# Fitting a minibinder to a RelE/ParE family toxin

The surface we are looking at runs across a few strands, the loops beside them and neighbouring helices, mixing hydrophobic side chains with lysines and arginines. It belongs to a type II toxin-antitoxin system RelE/ParE family toxin from Chloroflexineae, and our binder is a helical protein of 68 residues.

Target sequence: MARRGKKQRKHFACGHIGYGQYCHTCAQAHKEAEAKRQWDALFLHDPIDLRCLPHSSFVKKARHILEAIEKGADYRTFDGKFLKETGRKFLSIPLGRDWRILFRLSDASHGNVSTLIPVRCCSHETYNNFISKLR

Starting binder: QSILAKIFRAINKKIYKSNLSEDEQTELYVKLYKVIGKKNEEELEKLLEKLEKSNPEEIKELLEKLAQ

Predicted complex (target, then binder):
């Protein structure tokens, strides 16, 4: 391991204290900020925020469902169920056991058919909390 | 597109750009649900106009006021 300055501390211009030729605290913060920007960019064009999902396979499945529903696919193909507690105004589509995609039913207007508007992708726990507060 | 579709899309876009916690997002959607249930179509169009001009903090305050 290369040791710099025999462990003499430096006061960097940013205000941090450390060792070496540059502030490692600032370098780490910059690296983390760049990684976050790159991560966020992968989700920029989704109709709802999918960053809660734990794996790329769930993200891909969610995107498939969202696209299919937008194009008028039957929600029952995806095991979707209207929620009686909301007067059947909300529909839930499962992503495995622990995740849900929530949709709002929009009434037809000007002769248009009813549509399902994506609202939120969340954990089953968050979903239950949301539904309990709509009663 | 219906007025409800436009409202939810506007809110989703604002929340996506925000740093709201999961609990803060939940409360915001709960308040939105309560507010839209009280409004006729004309009032919803006015709501959409306000939402489109507002940042996430302003939206939170607006919905809190309207939900009472």
């Amino acid at each position: 391991m290369a040791r710099r300055g025999k462990k003499q501390r430096k006061h960097f211009a940013c205000g941090h204290i450390g060792y070496g030729q540059y502030c490692h605290t600032c370098a780490q913060a910059h690296k983390e900020a760049e990684a976050k920007r790159q991560w966020d960019a992968l989700f920029l064009h989704d109709p709802i925020d999918l960053r809660c999902l734990p794996h790329s396979s769930f993200v891909k499945k969610a995107r498939h469902i969202l696209e299919a529903i937008e194009k008028g696919a039957d929600y029952r193909t995806f095991d979707g169920k209207f929620l009686k507690e909301t007067g059947r105004k909300f529909l839930s589509i499962p992503l495995g056991r622990d995740w849900r995609i929530l949709f709002r039913l929009s009434d037809a207007s000007h002769g248009n058919v009813s549509t399902l508007i994506p609202v939120r992708c969340c954990s089953h726990e968050t979903y239950n909390n949301f539904i309990s507060k709509l009663r | 597109q219906s007025i409800l579709a436009k409202i939810f899309r506007a809110i989703n876009k604002k929340i996506y750009k925000s740093n709201l916690s999961e609990d803060e997002q939940t409360e915001l959607y709960v308040k939105l649900y309560k507010v839209i249930g009280k409004k006729n179509e004309e009032e919803l169009e006015k709501l959409l106009e306000k939402l489109e001009k507002s940042n996430p903090e302003e939206i939170k305050e607006l919905l809190e006021k309207l939900a009472q």

Every structure here, and every gain, loss or tie, is estimated by computation rather than measured. Each step mutates the best design so far, the incumbent, and is compared with it.

## Step 1: Q25W

We begin with Q25W, which is expected to hurt. In the binder's second helix, Gln25 only grazes the target's Arg120. With tryptophan, the binder cannot be placed reliably, so crowding by the large ring is only a guess. The starting design stays.

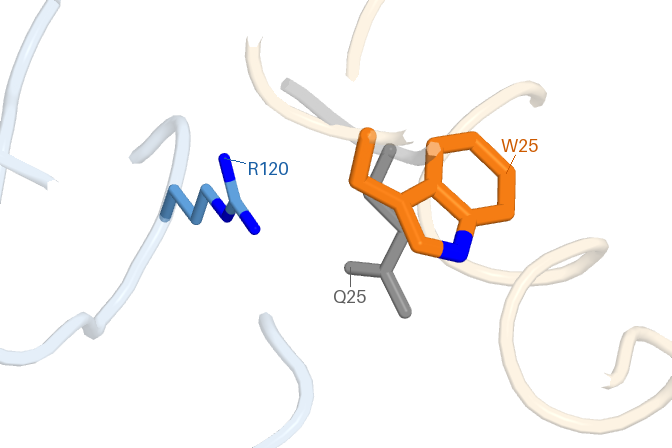
Q25W beside Arg120, with the old side chain gray, the new one orange and target residues blue. Throughout, dashed lines are the polar contacts of just the one model drawn; the discussion ignores those that don't recur across predictions.

## Step 2: Y16D+E27R+Y29H

Predicted affinity is far lower with Y16D+E27R+Y29H. In the incumbent, Tyr16 of the first helix lies against the target's Leu44, Asp49 and Arg51, Glu27 pairs with target Lys133, and Tyr29 covers target Val119, Arg120 and Phe130. The variant has no dependable pose. Lost packing and a reversed charge are plausible causes, but we cannot separate them.

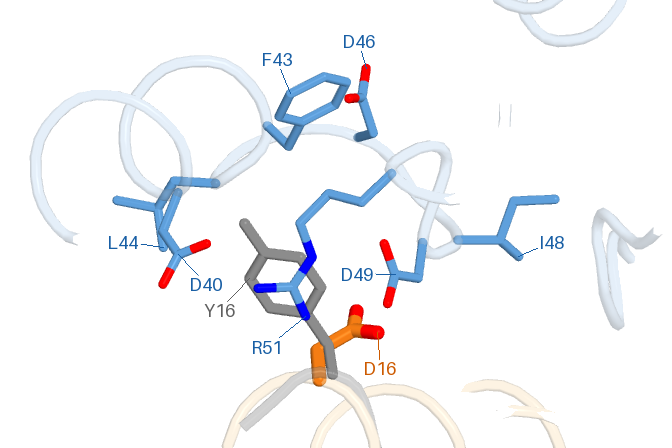
Y16D, laid onto the earlier pose, near target Asp40, Leu44, Asp49 and Arg51.

## Step 3: F8I

F8I is expected to help greatly. Isoleucine, in the first helix, meets the same target residues as phenylalanine: Arg104, Ile117 and Val119. Elsewhere, binder Leu4 gains contact with target Ser106, while binder Tyr33 leaves target Leu134. Perhaps the smaller side chain lets the helix settle against the strands, though the contacts hardly explain so large a gain. This becomes the incumbent.

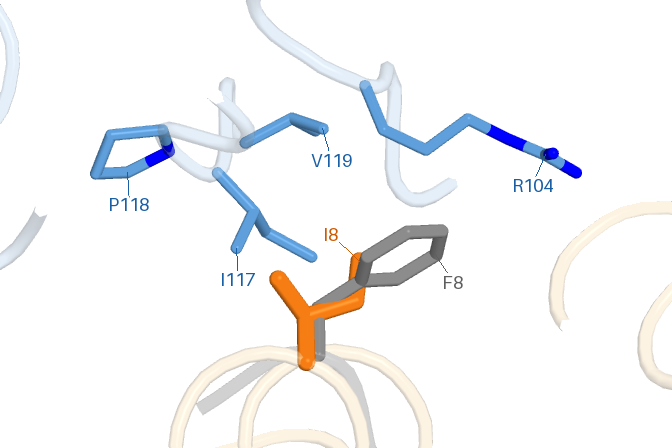
F8I among target Arg104, Ile117, Pro118 and Val119.

## Step 4: L4F+N12K

With L4F+N12K, predicted affinity falls sharply. Binder residue 4 shifts from the target's Ser106 and Ile117 to Arg104, Ile117 and Val119, while binder Ile8 loses Arg104 and Ile117, suggesting that the ring displaces it. Lys12 trades asparagine's hydrogen bond to the target's Val119 backbone for bonds to the backbone around Leu44. Either mutation could be responsible, and neither is kept.

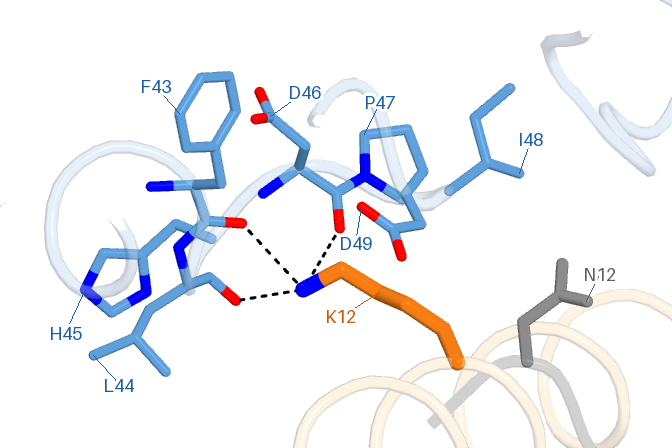
N12K beside the target stretch from Phe43 to Asp49.

## Step 5: Y16F+E27D

Y16F+E27D gives a much higher predicted affinity. Phe16 lacks the hydroxyl that bonded to the target's Asp40 backbone, but keeps its packing with Phe43, Leu44, Asp49 and Arg51 and its backbone bond to Arg51. Binder Glu27 has no steady partner in the incumbent, whereas the shorter aspartate forms a salt bridge with target Lys133. Both mutations go forward, with the credit undivided.

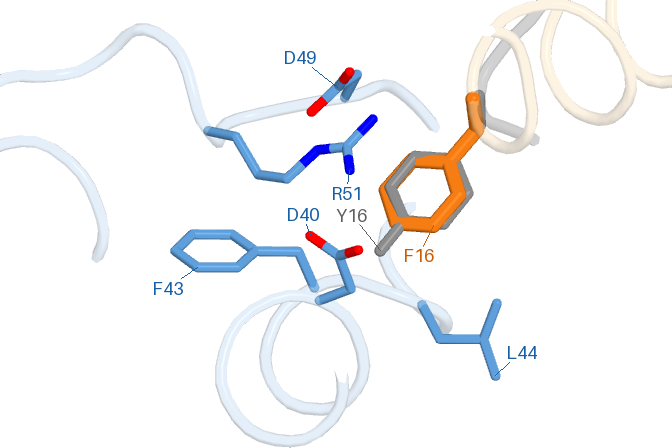
Y16F among target Asp40, Phe43, Leu44, Asp49 and Arg51.

## Step 6: K31L+K50R

K31L+K50R leaves predicted affinity about level. These positions, in the binder's second and third helices, make no lasting target contact before or after, which probably explains the tie. The incumbent stays.

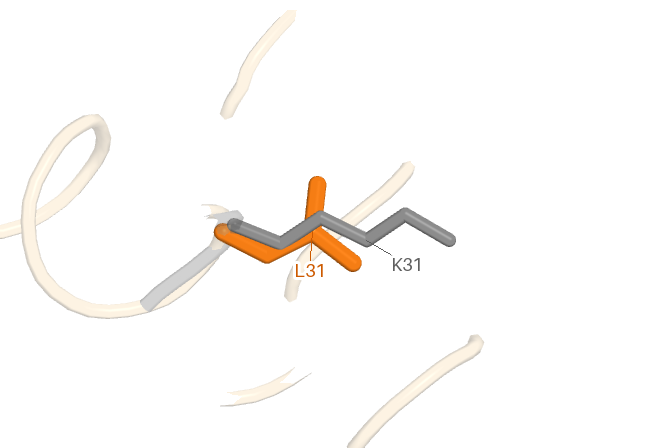
K31L, with no target residue close enough to draw.

## Step 7: L4Y

L4Y is expected to hurt. Binder Leu4 rests on the target's Ile117, whereas tyrosine merely brushes Arg104, Asp107 and Ile117. Binder Tyr33 gains contact with Arg104, apparently without compensating. This site seems to prefer a flexible aliphatic chain to a ring, and leucine remains.

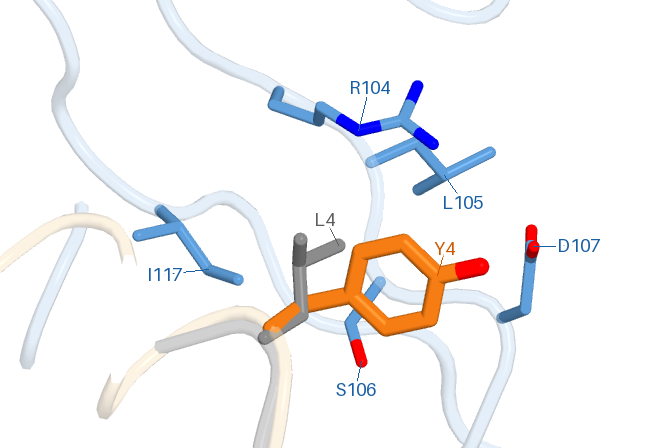
L4Y near target Arg104, Ser106, Asp107 and Ile117.

## Step 8: E22V+Y33F+G37E

Predicted affinity is higher with E22V+Y33F+G37E, all in the second helix. Val22 gives up a hydrogen bond to target Thr126, but still packs there and keeps its backbone bond to target Arg120. Phe33 retains the target's Phe90, Val119 and Phe130 and adds Arg104. Where glycine had no steady contact, Glu37 forms salt bridges with target Lys89 and Arg104. An acid suits that basic patch, though no mutation is isolated here. All three join the incumbent.

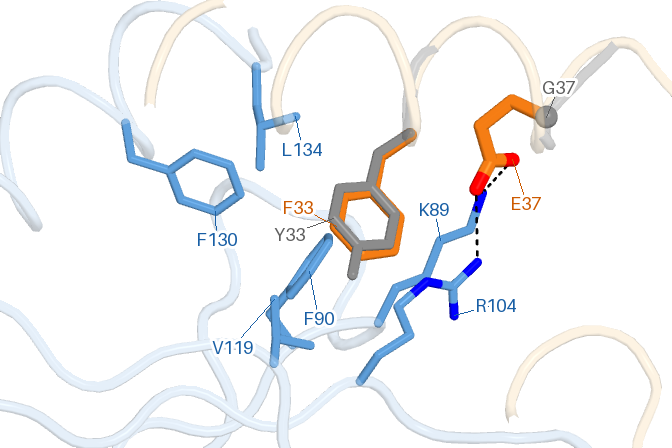
Y33F+G37E with target Lys89, Phe90, Arg104, Val119 and Phe130.

## Step 9: D27S+Y29R+E37K

D27S+Y29R+E37K lowers predicted affinity. The binder adopts a different pose, and the salt bridges from residues 27 and 37 to target Lys133, Lys89 and Arg104 disappear. Binder Arg29 lies against target Ile48 and Val119, and Lys37 pairs with target Asp107. Added positive charge may sit poorly on this basic surface. We keep the incumbent.

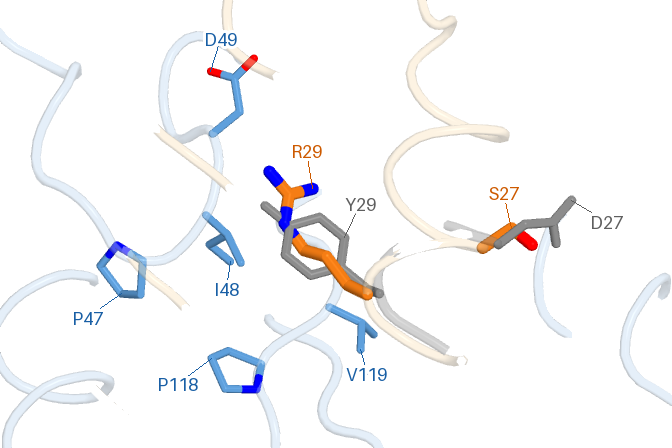
Y29R+D27S, with the old binder laid onto the new pose, and target Ile48, Asp49 and Val119.

## Step 10: Y29K

Y29K is expected to make little difference. Tyrosine lies across the target's Val119, Arg120 and Phe130. Lysine keeps Phe130 and bonds to the Val119 backbone, but brings its charge near Arg120. Gains and losses may cancel, and tyrosine stays.

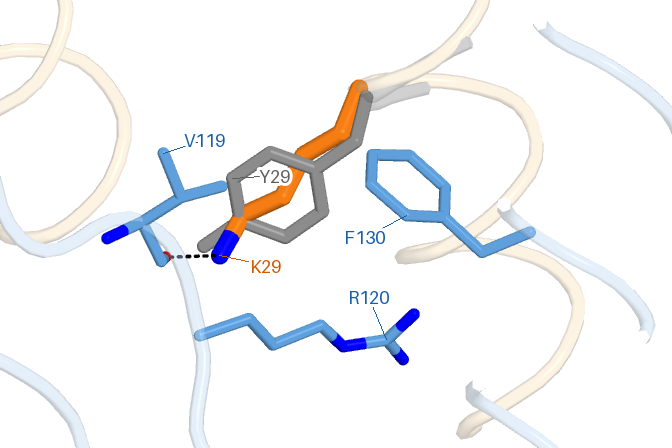
Y29K beside target Val119, Arg120 and Phe130.

## Step 11: T26V+Y29W

For T26V+Y29W, predicted affinity hardly moves. Both binder residues still touch target Phe130, but valine loses threonine's hydrogen bond to target Arg120, and tryptophan leaves Arg120 too. Binder Gln25 now bonds to that arginine, possibly compensating. Neither mutation is adopted.

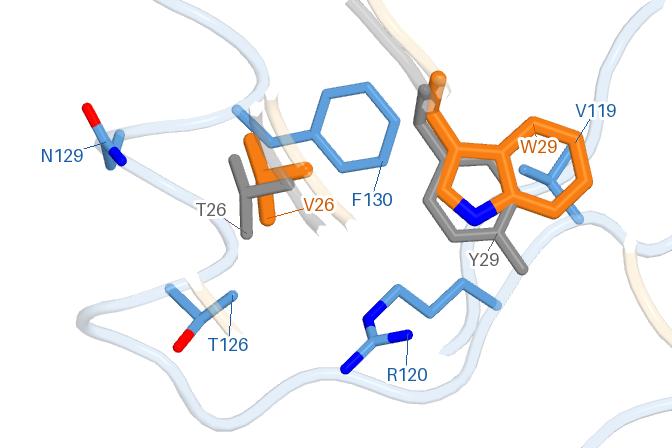
Y29W+T26V near target Val119, Arg120, Thr126 and Phe130.

## Step 12: Y29L+E43R

Y29L+E43R is expected neither to help nor to hurt. Leu29 keeps the target's Arg120 and Phe130 while losing Val119, so a ring seems optional here. Binder residue 43, in the third helix, has no steady target contact with either charge. The incumbent holds.

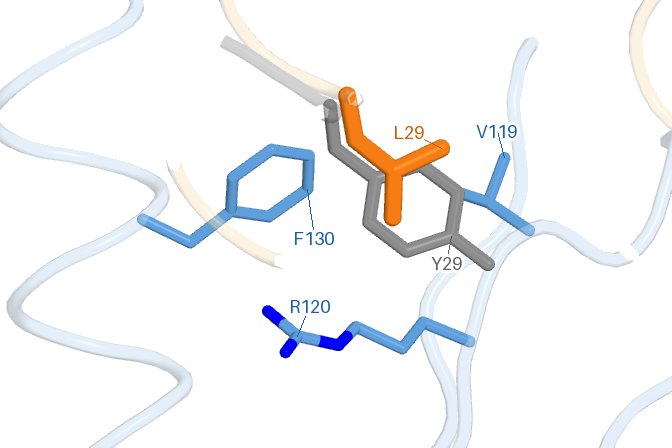
Y29L with target Val119, Arg120 and Phe130.

## Step 13: K34F+E37Y

K34F+E37Y is expected to hurt badly. Phe34 still meets target Leu134 but loses lysine's hydrogen bond to the target's Lys133 backbone. Tyr37 only skims target Lys89, and the salt bridges to Lys89 and Arg104 are gone. Rings may fit poorly at this polar end of the helix, and we discard the pair.

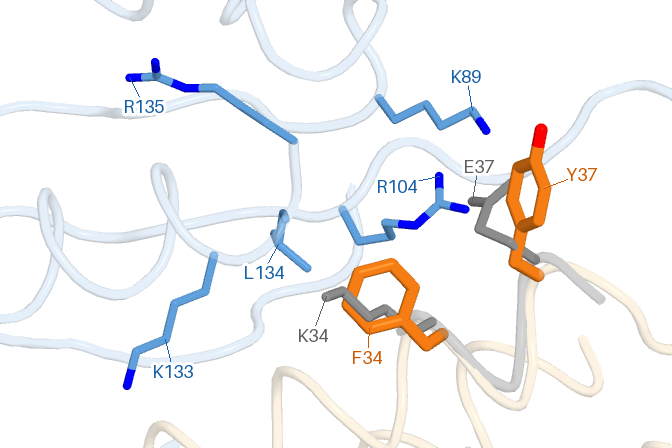
E37Y+K34F near target Lys89, Arg104, Lys133 and Leu134.

## Step 14: L4M+T26V+E37R

Predicted affinity is about unchanged with L4M+T26V+E37R. Met4 keeps target Arg104 and Ile117 but loses Ser106. Val26 again drops the bond to target Arg120, and binder Gln25 again supplies one. Arg37 abandons the salt bridges and just reaches target Arg135. The contacts do not explain the tie, but it warns us against calling Glu37 essential. The incumbent stays.

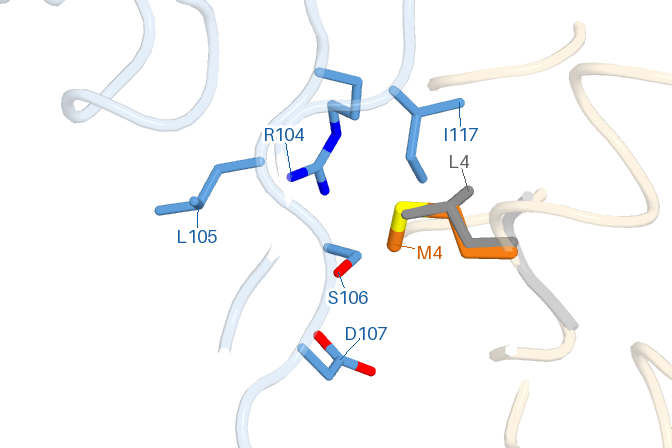
L4M near target Arg104, Ser106 and Ile117.

## Step 15: Q25I

Q25I is expected to be neutral. Isoleucine rests against target Arg120, which glutamine only grazes, and binder Tyr29 gains a bond to the target's Val119 backbone. Extra contact brings no evident benefit, so glutamine remains.

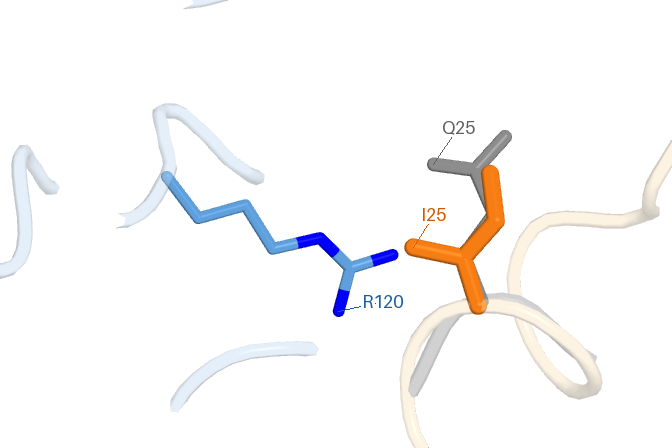
Q25I beside target Arg120.

## Step 16: V22I

With V22I, predicted affinity holds steady. Either side chain touches target Thr126, and the bond to target Arg120 comes from the binder's backbone, so an added carbon probably matters little. Valine stays.

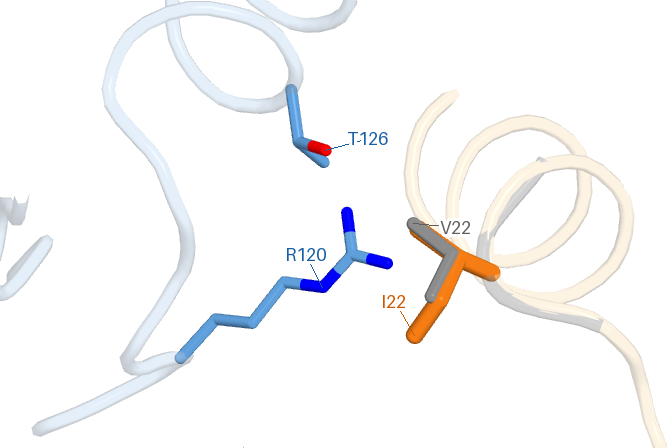
V22I with target Arg120 and Thr126.

## Step 17: F16Y+F33S+E37Q

F16Y+F33S+E37Q is expected to hurt. Tyr16 restores the bond to the target's Asp40 backbone. Ser33, however, keeps only Phe90 of its target partners, losing Arg104, Val119 and Phe130, and uncharged Gln37 cannot form salt bridges. Lost hydrophobic packing is a likely contributor, and the incumbent is retained.

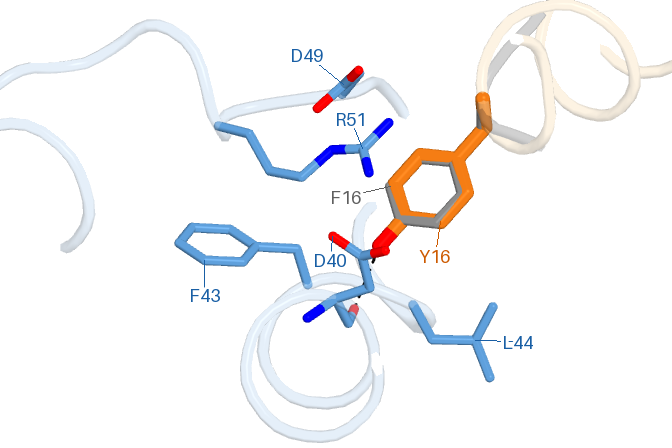
F16Y among target Asp40, Phe43, Leu44, Asp49 and Arg51.

## Step 18: L4V+F33G

Predicted affinity is lower with L4V+F33G. The pose changes, with Val4 only brushing target Thr115 and Ile117. Gly33 replaces the ring's packing with backbone bonds to target Arg104 and Ser106. Shrinking both side chains probably removes bulk that seats the binder, and the incumbent stays.

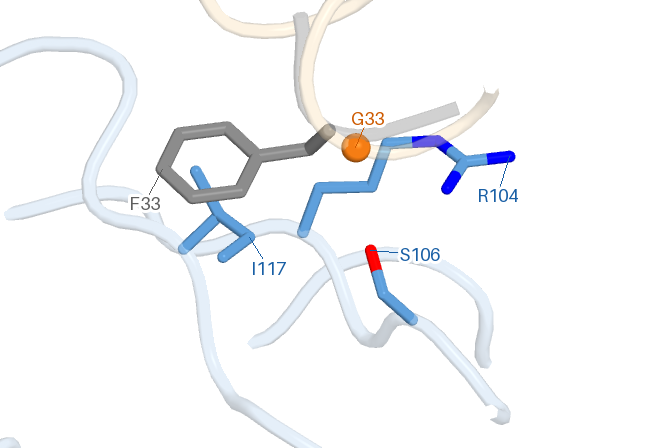
F33G, with the old binder laid onto the new pose, near target Arg104, Ser106 and Ile117.

## What this target wants

The best design comes from step 8 and carries F8I+Y16F+E22V+E27D+Y33F+G37E. Its modelled interface is confident, and its predicted affinity is far higher than at the start.

Final binder: QSILAKIIRAINKKIFKSNLSVDEQTDLYVKLFKVIEKKNEEELEKLLEKLEKSNPEEIKELLEKLAQ

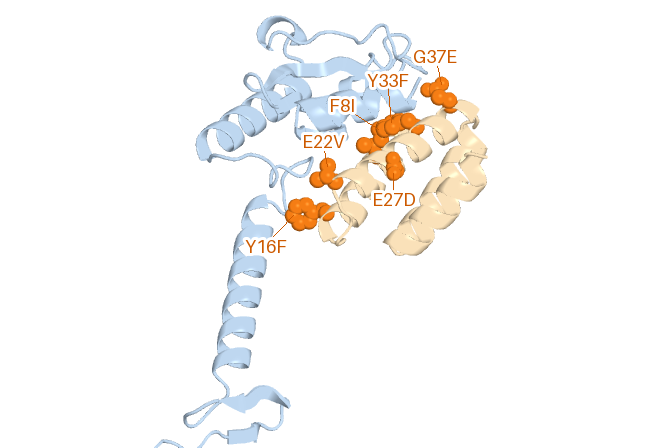
The final complex, target pale blue and binder pale orange, with side chains that differ from the start as orange spheres.

On the binder's first helix, the predictions favor aliphatic side chains at 4 and 8, against the target's Arg104 and Ile117. Isoleucine at 8 is the clearest single gain. They also favor phenylalanine at 16, beside target Phe43 and Leu44.

On the second helix, they favor phenylalanine at 33, between target Phe90 and Phe130, and valine or isoleucine at 22. The best design also has Asp27 facing target Lys133, Lys34 bonded to that residue's backbone, and Glu37 facing target Lys89 and Arg104, although these were only changed in combinations. Binder position 29 tolerates varied side chains.

The predictions argue against rings at binder position 4 and tryptophan at 25. On evidence from combined mutations, they also discourage shrinking residue 33, placing rings at both 34 and 37, and adding several positive charges along the second helix's binding face.